# Fitting a nanobody to a charged and aromatic site on a DUF1653 protein

How does a binder grip a surface where lysine and arginine sit among tyrosine, tryptophan and histidine rings? Charged groups need partners to replace the water they lose, while rings need close, well-shaped neighbours. This site, on a bacterial DUF1653 domain-containing protein, poses both problems to a nanobody. All structures and outcomes here are computed, and none has been tested experimentally.

Target sequence: MTETEARALATHRHYKGGLYRVIGVARHSETEEAMIVYEHLWPHERGLWVRPAAMFNETLADGTPRFAPLDIPL

Starting nanobody: QVQLVESGGGLVQAGGSLRLSCTASGRTSSIDDMAWFRQAPGKEREFLATVNWRGGSTYYMDSVKGRFTISRDKGKNTVYLQMDSLKPEDTAVYYCTASKHHDDDRIYWGQGTQVTVSS

Co-folded model of the target and the binder:
Amino acid sequence: MTETEARALATHRHYKGGLYRVIGVARHSETEEAMIVYEHLWPHERGLWVRPAAMFNETLADGTPRFAPLDIPL
Amino acid sequence: QVQLVESGGGLVQAGGSLRLSCTASGRTSSIDDMAWFRQAPGKEREFLATVNWRGGSTYYMDSVKGRFTISRDKGKNTVYLQMDSLKPEDTAVYYCTASKHHDDDRIYWGQGTQVTVSS
């Protein structure tokens, strides 16, 4: 899919510039840890991924979000 | 697995330019993106720019956007960082990285190349 098509679907941008769509939140069946279910849209092949919510929502050392919500100003 | 060798670092005056190169060898068929990071003394490692290996799309941090250009030559398994309008603040060790997936934190690192920008 093109970047323009992906931006129309995306909910987040990864700090390396990739576009992603959060599908929902699940719980890990063994640990009950909250898991973000998300789709990689662009610039590579689409794929479905899972990551602990704490890790998905973290900020990098310079204050940059690992996954920035796209509807936040600036 | 994958070995990365950087070159092109050195001493340059403020306002000058350098071109860094990073050549990948080994099991390179699974590389999804290559990127540049830097680390100045006493500071944490900073992501600068990435290029998607197959499609060639690029992304830049605002601190280097417009001054640095990342590119790749798939035939040579090489990524480049053209650095223009260099500032003393750009002084750092520059690291090349390669990843299997765009959001993968398990990435291969080169040994780094020193860039020193004097006023």

Residues are numbered sequentially along each chain, without an antibody numbering scheme. Every edit is to the binder, and each candidate is compared with the baseline, the best design so far.

## 1. What happens with R54E and Y59D?

The candidate ranks lower. In the baseline's CDR2, R54 hydrogen-bonds to the target's H44, and Y59 rests against the target's R13, K16 and G17. With acids at both positions, the model finds no reliable placement. Aspartate might seem suited to basic neighbours, but it lacks the broad face of tyrosine.

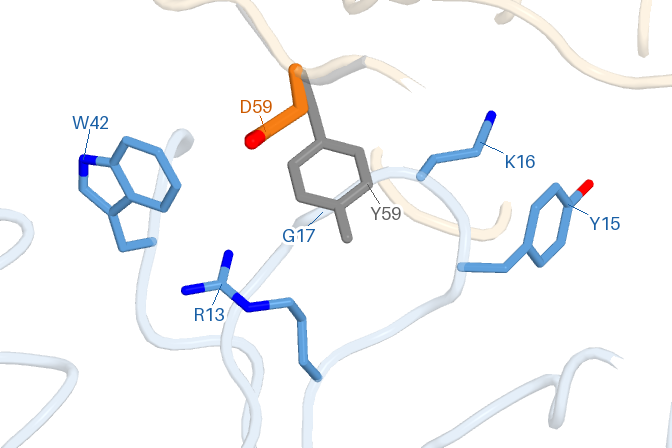
Y59D, overlaid on the earlier pose near R13, K16 and G17, with the old side chain gray, the new one orange and target residues blue. In every panel, a dashed line is a polar contact in that particular model; a bond that most other predictions lack is treated as absent in the text.

## 2. How do N52F and H102Y fare?

They come out far ahead in the prediction and form the new baseline. In CDR2, N52 touched only the target's P43, whereas F52 also reaches G17 and W42. In CDR3, position 102 leaves the target's K16, G18 and Y20 to lie along H40, P43 and H44, hydrogen-bonding to H44. The binder's D104 also gains a hydrogen bond to the target's Y15. Fuller aromatic coverage around P43 may explain the gain, though neither edit is tested alone.

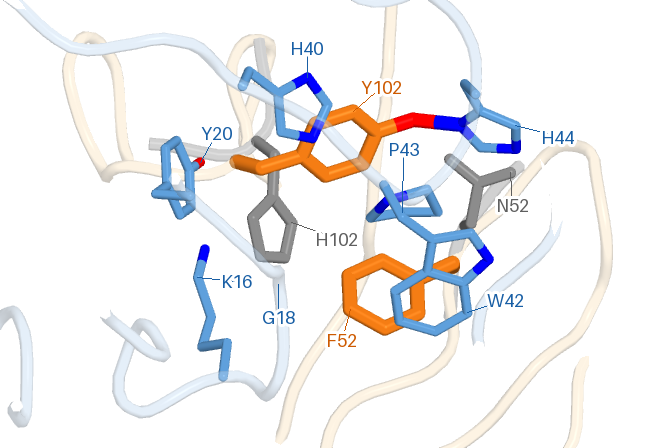
H102Y and N52F near the target's H40, W42, P43 and H44.

## 3. What about D32F with Y59E?

This pair is predicted to diminish binding sharply, and no dependable pose emerges. D32, in CDR1, only grazed the target's H44, while Y59 covered R13, K16 and G17. Losing that ring is again a plausible cause, but the bulky F32 could also interfere.

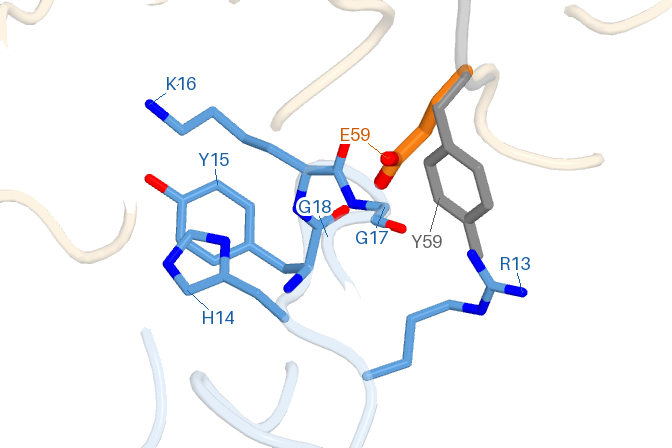
Y59E, overlaid on the earlier pose beside the target's R13, K16 and G17.

## 4. Where do A35I and Y102I land?

They land far behind in the prediction. I35, in CDR1, presses on the target's K16, which alanine only brushed, and the binder's T50 loses touch with that lysine. I102 keeps the target's H40 and makes a backbone hydrogen bond to K16, but gives up P43 and H44. The binder's D104 also leaves the target's Y15. Crowding around the lysine may be the trouble.

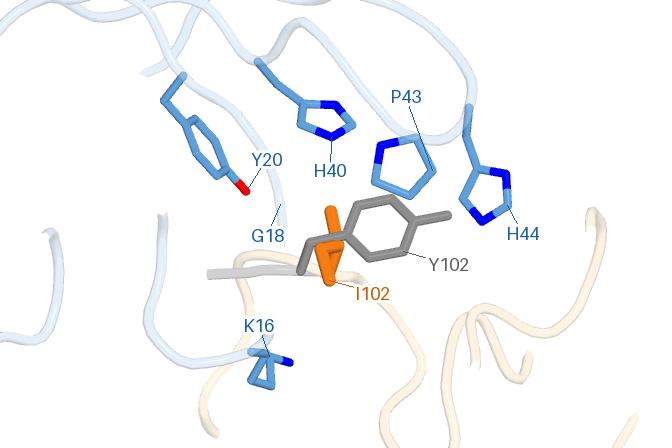
Y102I among the target's K16, H40, P43 and H44.

## 5. What do F52S and Y102H do?

They rank much lower. S52 retains the target's P43 but not G17 or W42. H102 hydrogen-bonds to the target's Y20, abandoning H40, P43 and H44. Together the edits largely undo the coverage gained in candidate 2, which probably explains the drop.

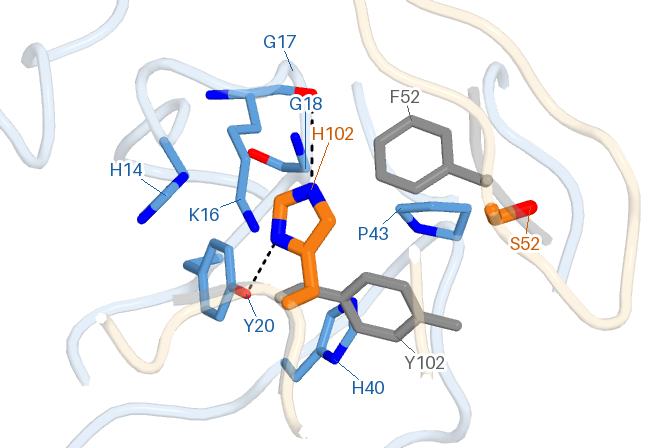
Y102H and F52S near the target's G17, Y20, H40 and P43.

## 6. How does the binder respond to G55S and S57I?

These CDR2 edits are predicted to boost binding, and both join the baseline. S55 keeps glycine's backbone hydrogen bond to the target's H44 and adds side-chain contact, including hydrogen bonding. I57 meets the target's W42 as serine did, but offers more nonpolar surface, while the binder's F52 slips off W42. A hydroxyl suits histidine and a hydrocarbon suits tryptophan, so either edit could contribute.

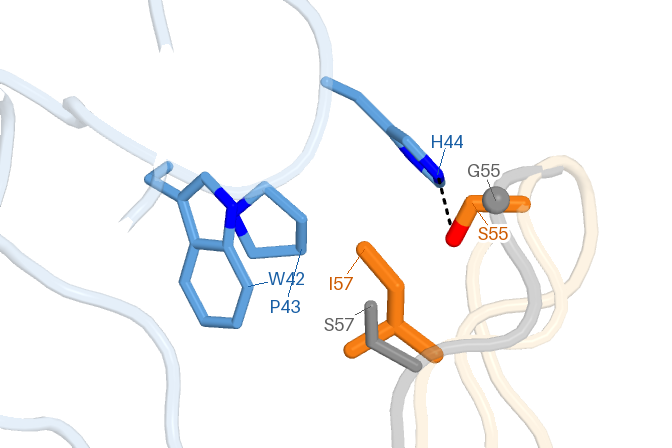
G55S and S57I beside the target's W42, P43 and H44.

## 7. What follows from F52H and D104Q?

The candidate falls far behind in the prediction. H52 touches the target's H44 as well as P43, but the binder's R54 and S55 lose contacts with H44. In CDR3, D104 lay against the target's H14 and Y15 and hydrogen-bonded to Y15, whereas Q104 finds no lasting partner. The more polar ring may unsettle CDR2, although the two effects cannot be separated.

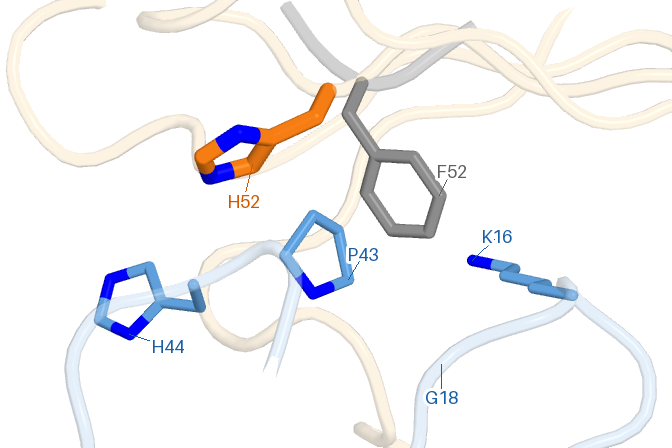
F52H near the target's P43 and H44.

## 8. What comes of Y102R and D104N?

The ranking is about level, so the baseline stays. R102 trades the target's H40 and H44 for W49, whose ring can accommodate an arginine alongside it. N104 trades the target's H14 and Y15 for a hydrogen bond to R66. The new contacts may offset the old, suggesting that neither Y102 nor D104 is indispensable.

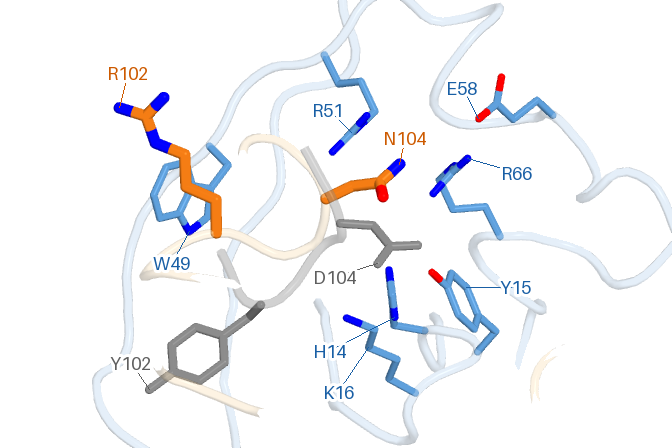
Y102R and D104N with the target's Y15, W49 and R66.

## 9. How do D33Q and S99H compare?

They are expected to hurt badly, and the model cannot place the binder with confidence. D33 in CDR1 formed a salt bridge with the target's K16, and S99 in CDR3 hydrogen-bonded to the same lysine. Glutamine removes the charge and histidine adds bulk, probably leaving the lysine poorly accommodated.

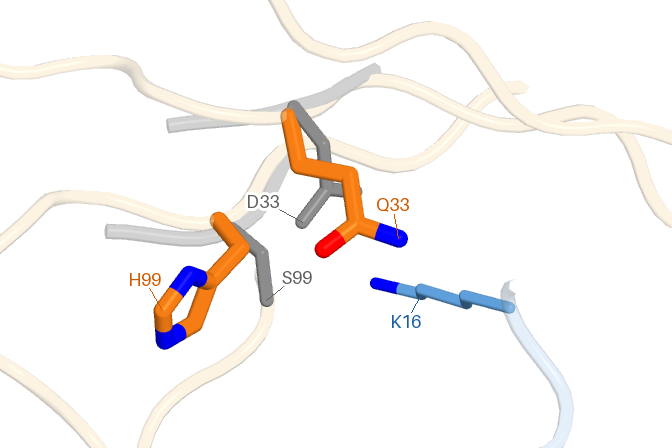
D33Q and S99H, overlaid on the earlier pose around the target's K16.

## 10. And A35Y with S99E?

This candidate also ranks far lower, without a trustworthy pose. The small A35 and S99 both bordered the target's K16, with serine supplying a hydrogen bond. Glutamate could complement the lysine's charge, but both replacements are larger, and the space may simply be too tight.

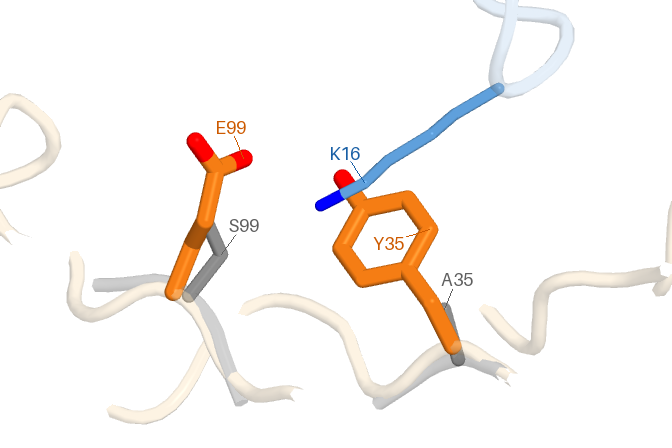
S99E and A35Y, overlaid on the earlier pose around the target's K16.

## 11. What is the effect of R54S and D104G?

They come out behind in the prediction. R54 lay against the target's H44, hydrogen-bonded to it and formed a salt bridge with E45. S54 holds neither residue, and the binder's S55 lets go of H44 too. G104 gives up the target's H14 and Y15 and merely skims R51. The loosened hold on the H44 loop is a likely contributor.

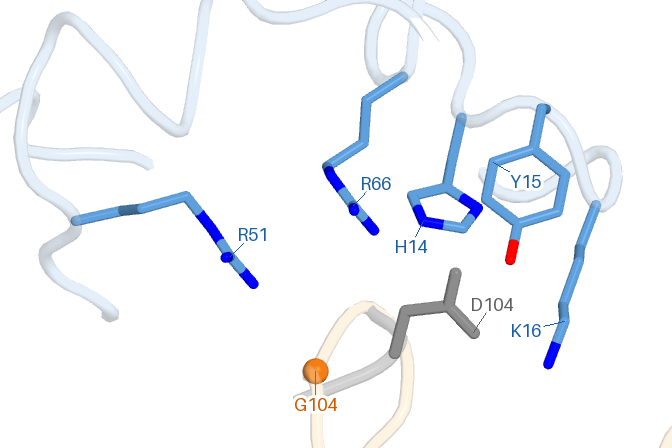
D104G near the target's H14, Y15 and R51.

## 12. Where do R54Y and D103E rank?

They rank far below the baseline. Y54 makes no sustained contact, and the binder's S55 again loses the target's H44. In CDR3, D103 hydrogen-bonded to the target's Y38, formed a salt bridge with R51 and touched Y20 and F67. E103 keeps Y20 and a backbone link to R51 and reaches W49, but loses the salt bridge, Y38 and F67. The longer acid appears to fit less well.

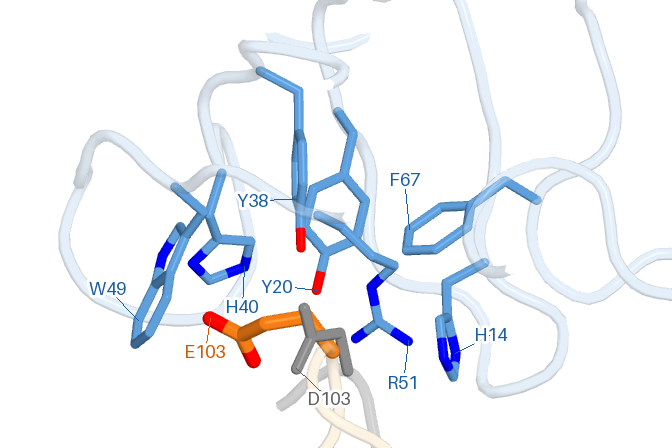
D103E among the target's Y20, Y38, W49, R51 and F67.

## 13. What results from I57S and Y59A?

The pair is predicted to diminish binding greatly, and no convincing pose is found. I57 covered the target's W42, and Y59 covered R13, K16 and G17. Serine at 57 was tolerated in earlier baselines, so suspicion falls mainly on the missing tyrosine.

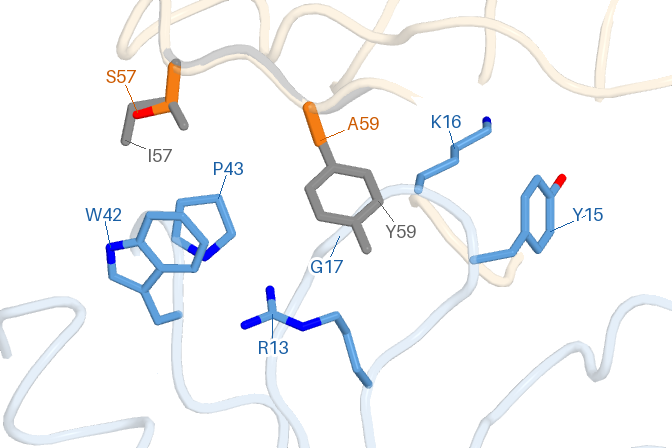
Y59A and I57S, overlaid on the earlier pose near the target's R13, K16, G17 and W42.

## 14. What if I57S accompanies D104R?

The candidate comes out far behind in the prediction, with its placement unresolved. Serine shrinks the surface offered to the target's W42. Arginine replaces the acid beside the target's H14 and Y15, bringing positive charge near K16 and R66. Repulsion is a reasonable guess, though it is not isolated here.

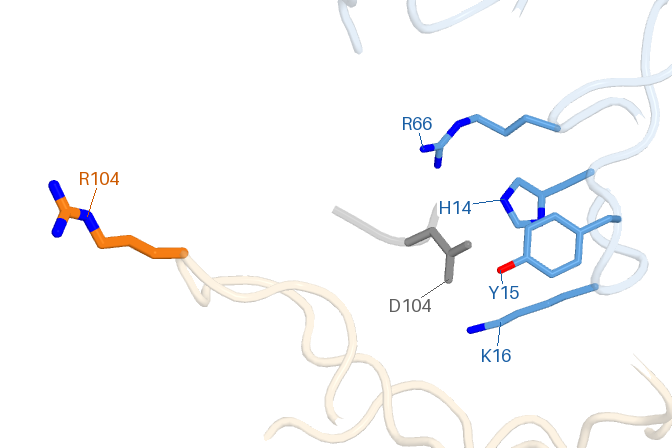
D104R, overlaid on the earlier pose near the target's H14, Y15, K16 and R66.

## 15. How do F52Y and D104E perform?

Predicted binding is essentially unchanged, and the baseline stands. Y52 keeps the target's P43, adds H44 and hydrogen-bonds to the backbone of K16. E104 loses the target's H14 and Y15 without finding a steady replacement. Position 52 seems to accept either large ring, and the contacts of D104 again look dispensable.

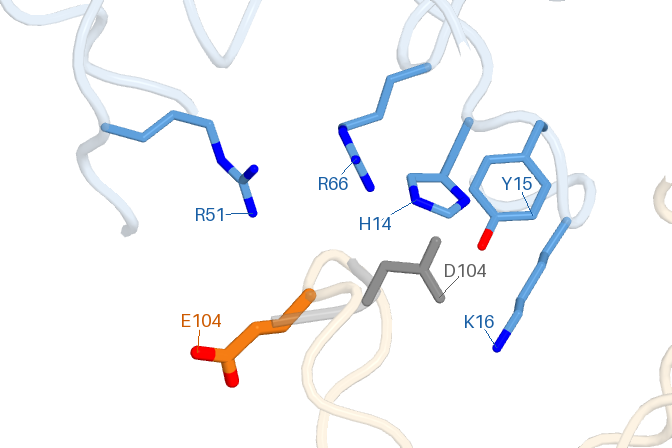
D104E near the target's H14, Y15 and R66.

## 16. What do R54I and I57M bring?

They are expected to hurt considerably. I54 cannot reproduce arginine's polar links to the target's H44 and E45, and makes no stable contact. M57 keeps the target's W42 and adds P43, while the binder's Y59 loses the target's R13. The added nonpolar contact apparently does not make up for those losses.

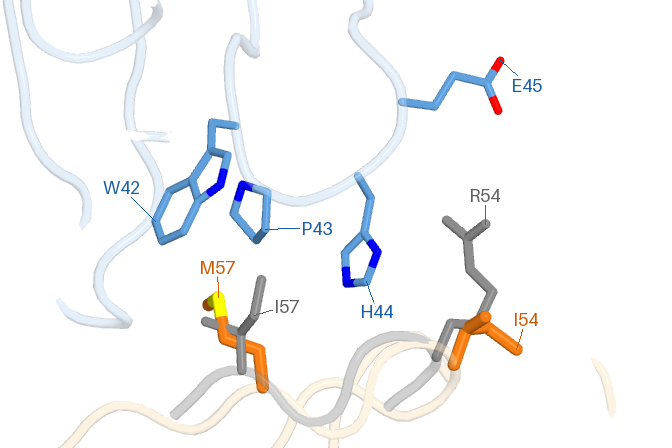
I57M and R54I beside the target's W42, P43, H44 and E45.

## 17. How about S55D and D103S?

This candidate ranks lower. D55 still touches the target's H44 but no longer hydrogen-bonds to it. S103 stays against the target's Y20 and F67 and hydrogen-bonds to R51, yet loses the salt bridge and the bond to Y38. Both positions seem to keep their places while making weaker polar links.

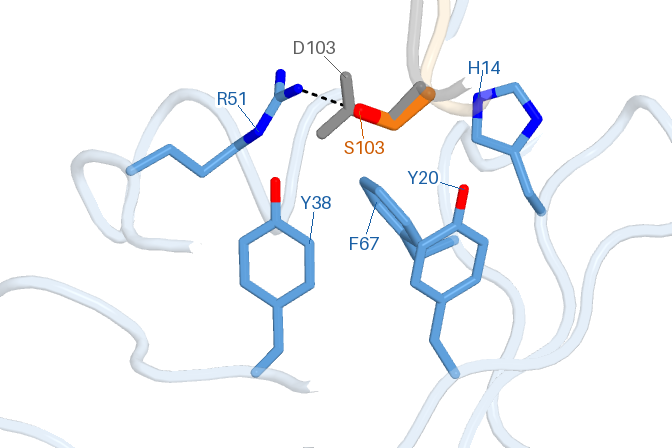
D103S among the target's Y20, Y38, R51 and F67.

## 18. What happens with F52P and Y102L?

They finish well behind in the prediction, a large drop. P52 still touches the target's P43. L102 stays against H44 but loses H40 and the hydrogen bond. These modest contact changes do not fully explain the result, though proline may distort the CDR2 backbone.

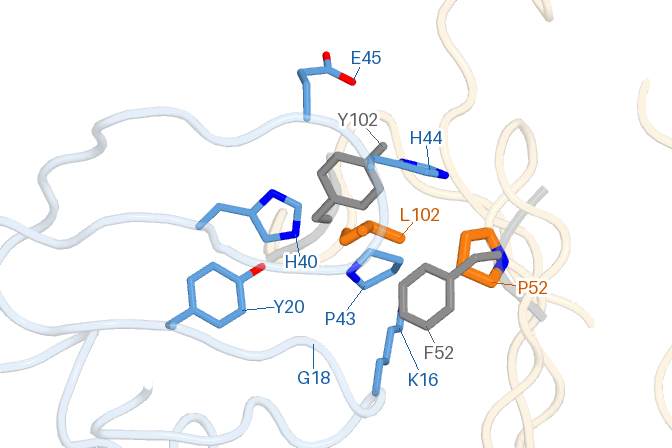
Y102L and F52P near the target's H40, P43 and H44.

## 19. How do Y102P and D105P fare?

These CDR3 edits are expected to help, and they enter the baseline. P102 keeps the target's H40 but loses H44. P105 gives up a salt bridge with the target's R51 and only brushes R51 and R66. Between them, the binder's D103 gains a hydrogen bond to the target's H14 and closer contact with Y38. The prolines may hold the loop in a shape that seats D103 better, though their separate roles are unknown.

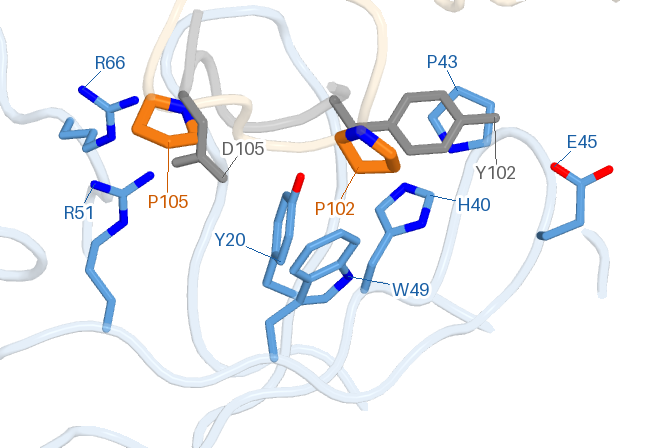
Y102P and D105P near the target's H40, R51 and R66.

## What does this target want from a binder?

Candidate 19 is the best overall and ranks far higher than the start, with a confidently predicted interface. It carries N52F, G55S, S57I, H102P and D105P.

Final nanobody: QVQLVESGGGLVQAGGSLRLSCTASGRTSSIDDMAWFRQAPGKEREFLATVFWRSGITYYMDSVKGRFTISRDKGKNTVYLQMDSLKPEDTAVYYCTASKHPDDPRIYWGQGTQVTVSS

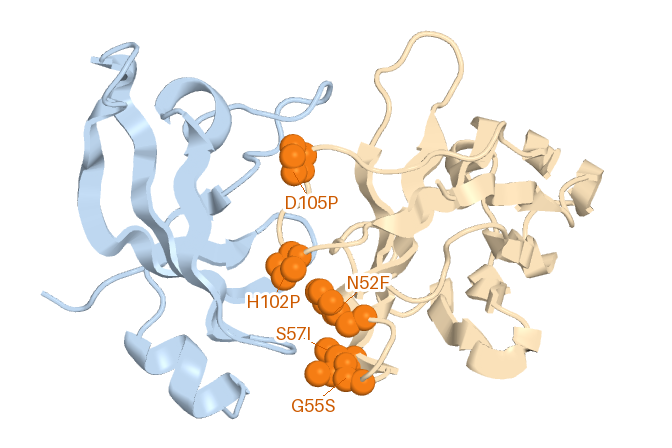
The final complex, with the target pale blue, the binder pale orange and side chains that differ from the start as orange spheres.

Because the edits come in pairs, preferences at single positions remain inferences. Around the target's K16, the predictions favor the binder's D33 for charge, S99 for hydrogen bonding, a small A35, and the ring of Y59 alongside. Framework F47 covers the target's Y15 and K16.

Along the target's W42 to E45, they favor phenylalanine or tyrosine at binder position 52, arginine at 54, serine at 55 and isoleucine at 57. In CDR3 they favor the short acid D103, which meets the target's H14, Y38, R51 and R66, with prolines at 102 and 105. Positions 102 and 104 accept several side chains, depending on the accompanying edit.

The predictions argue against adding bulk around the target's K16, replacing the binder's R54, Y59 or D103, and probably placing a positive charge at 104. Adding acids is not enough for this largely basic site, where the favored side chains match their partners in size as well as chemistry.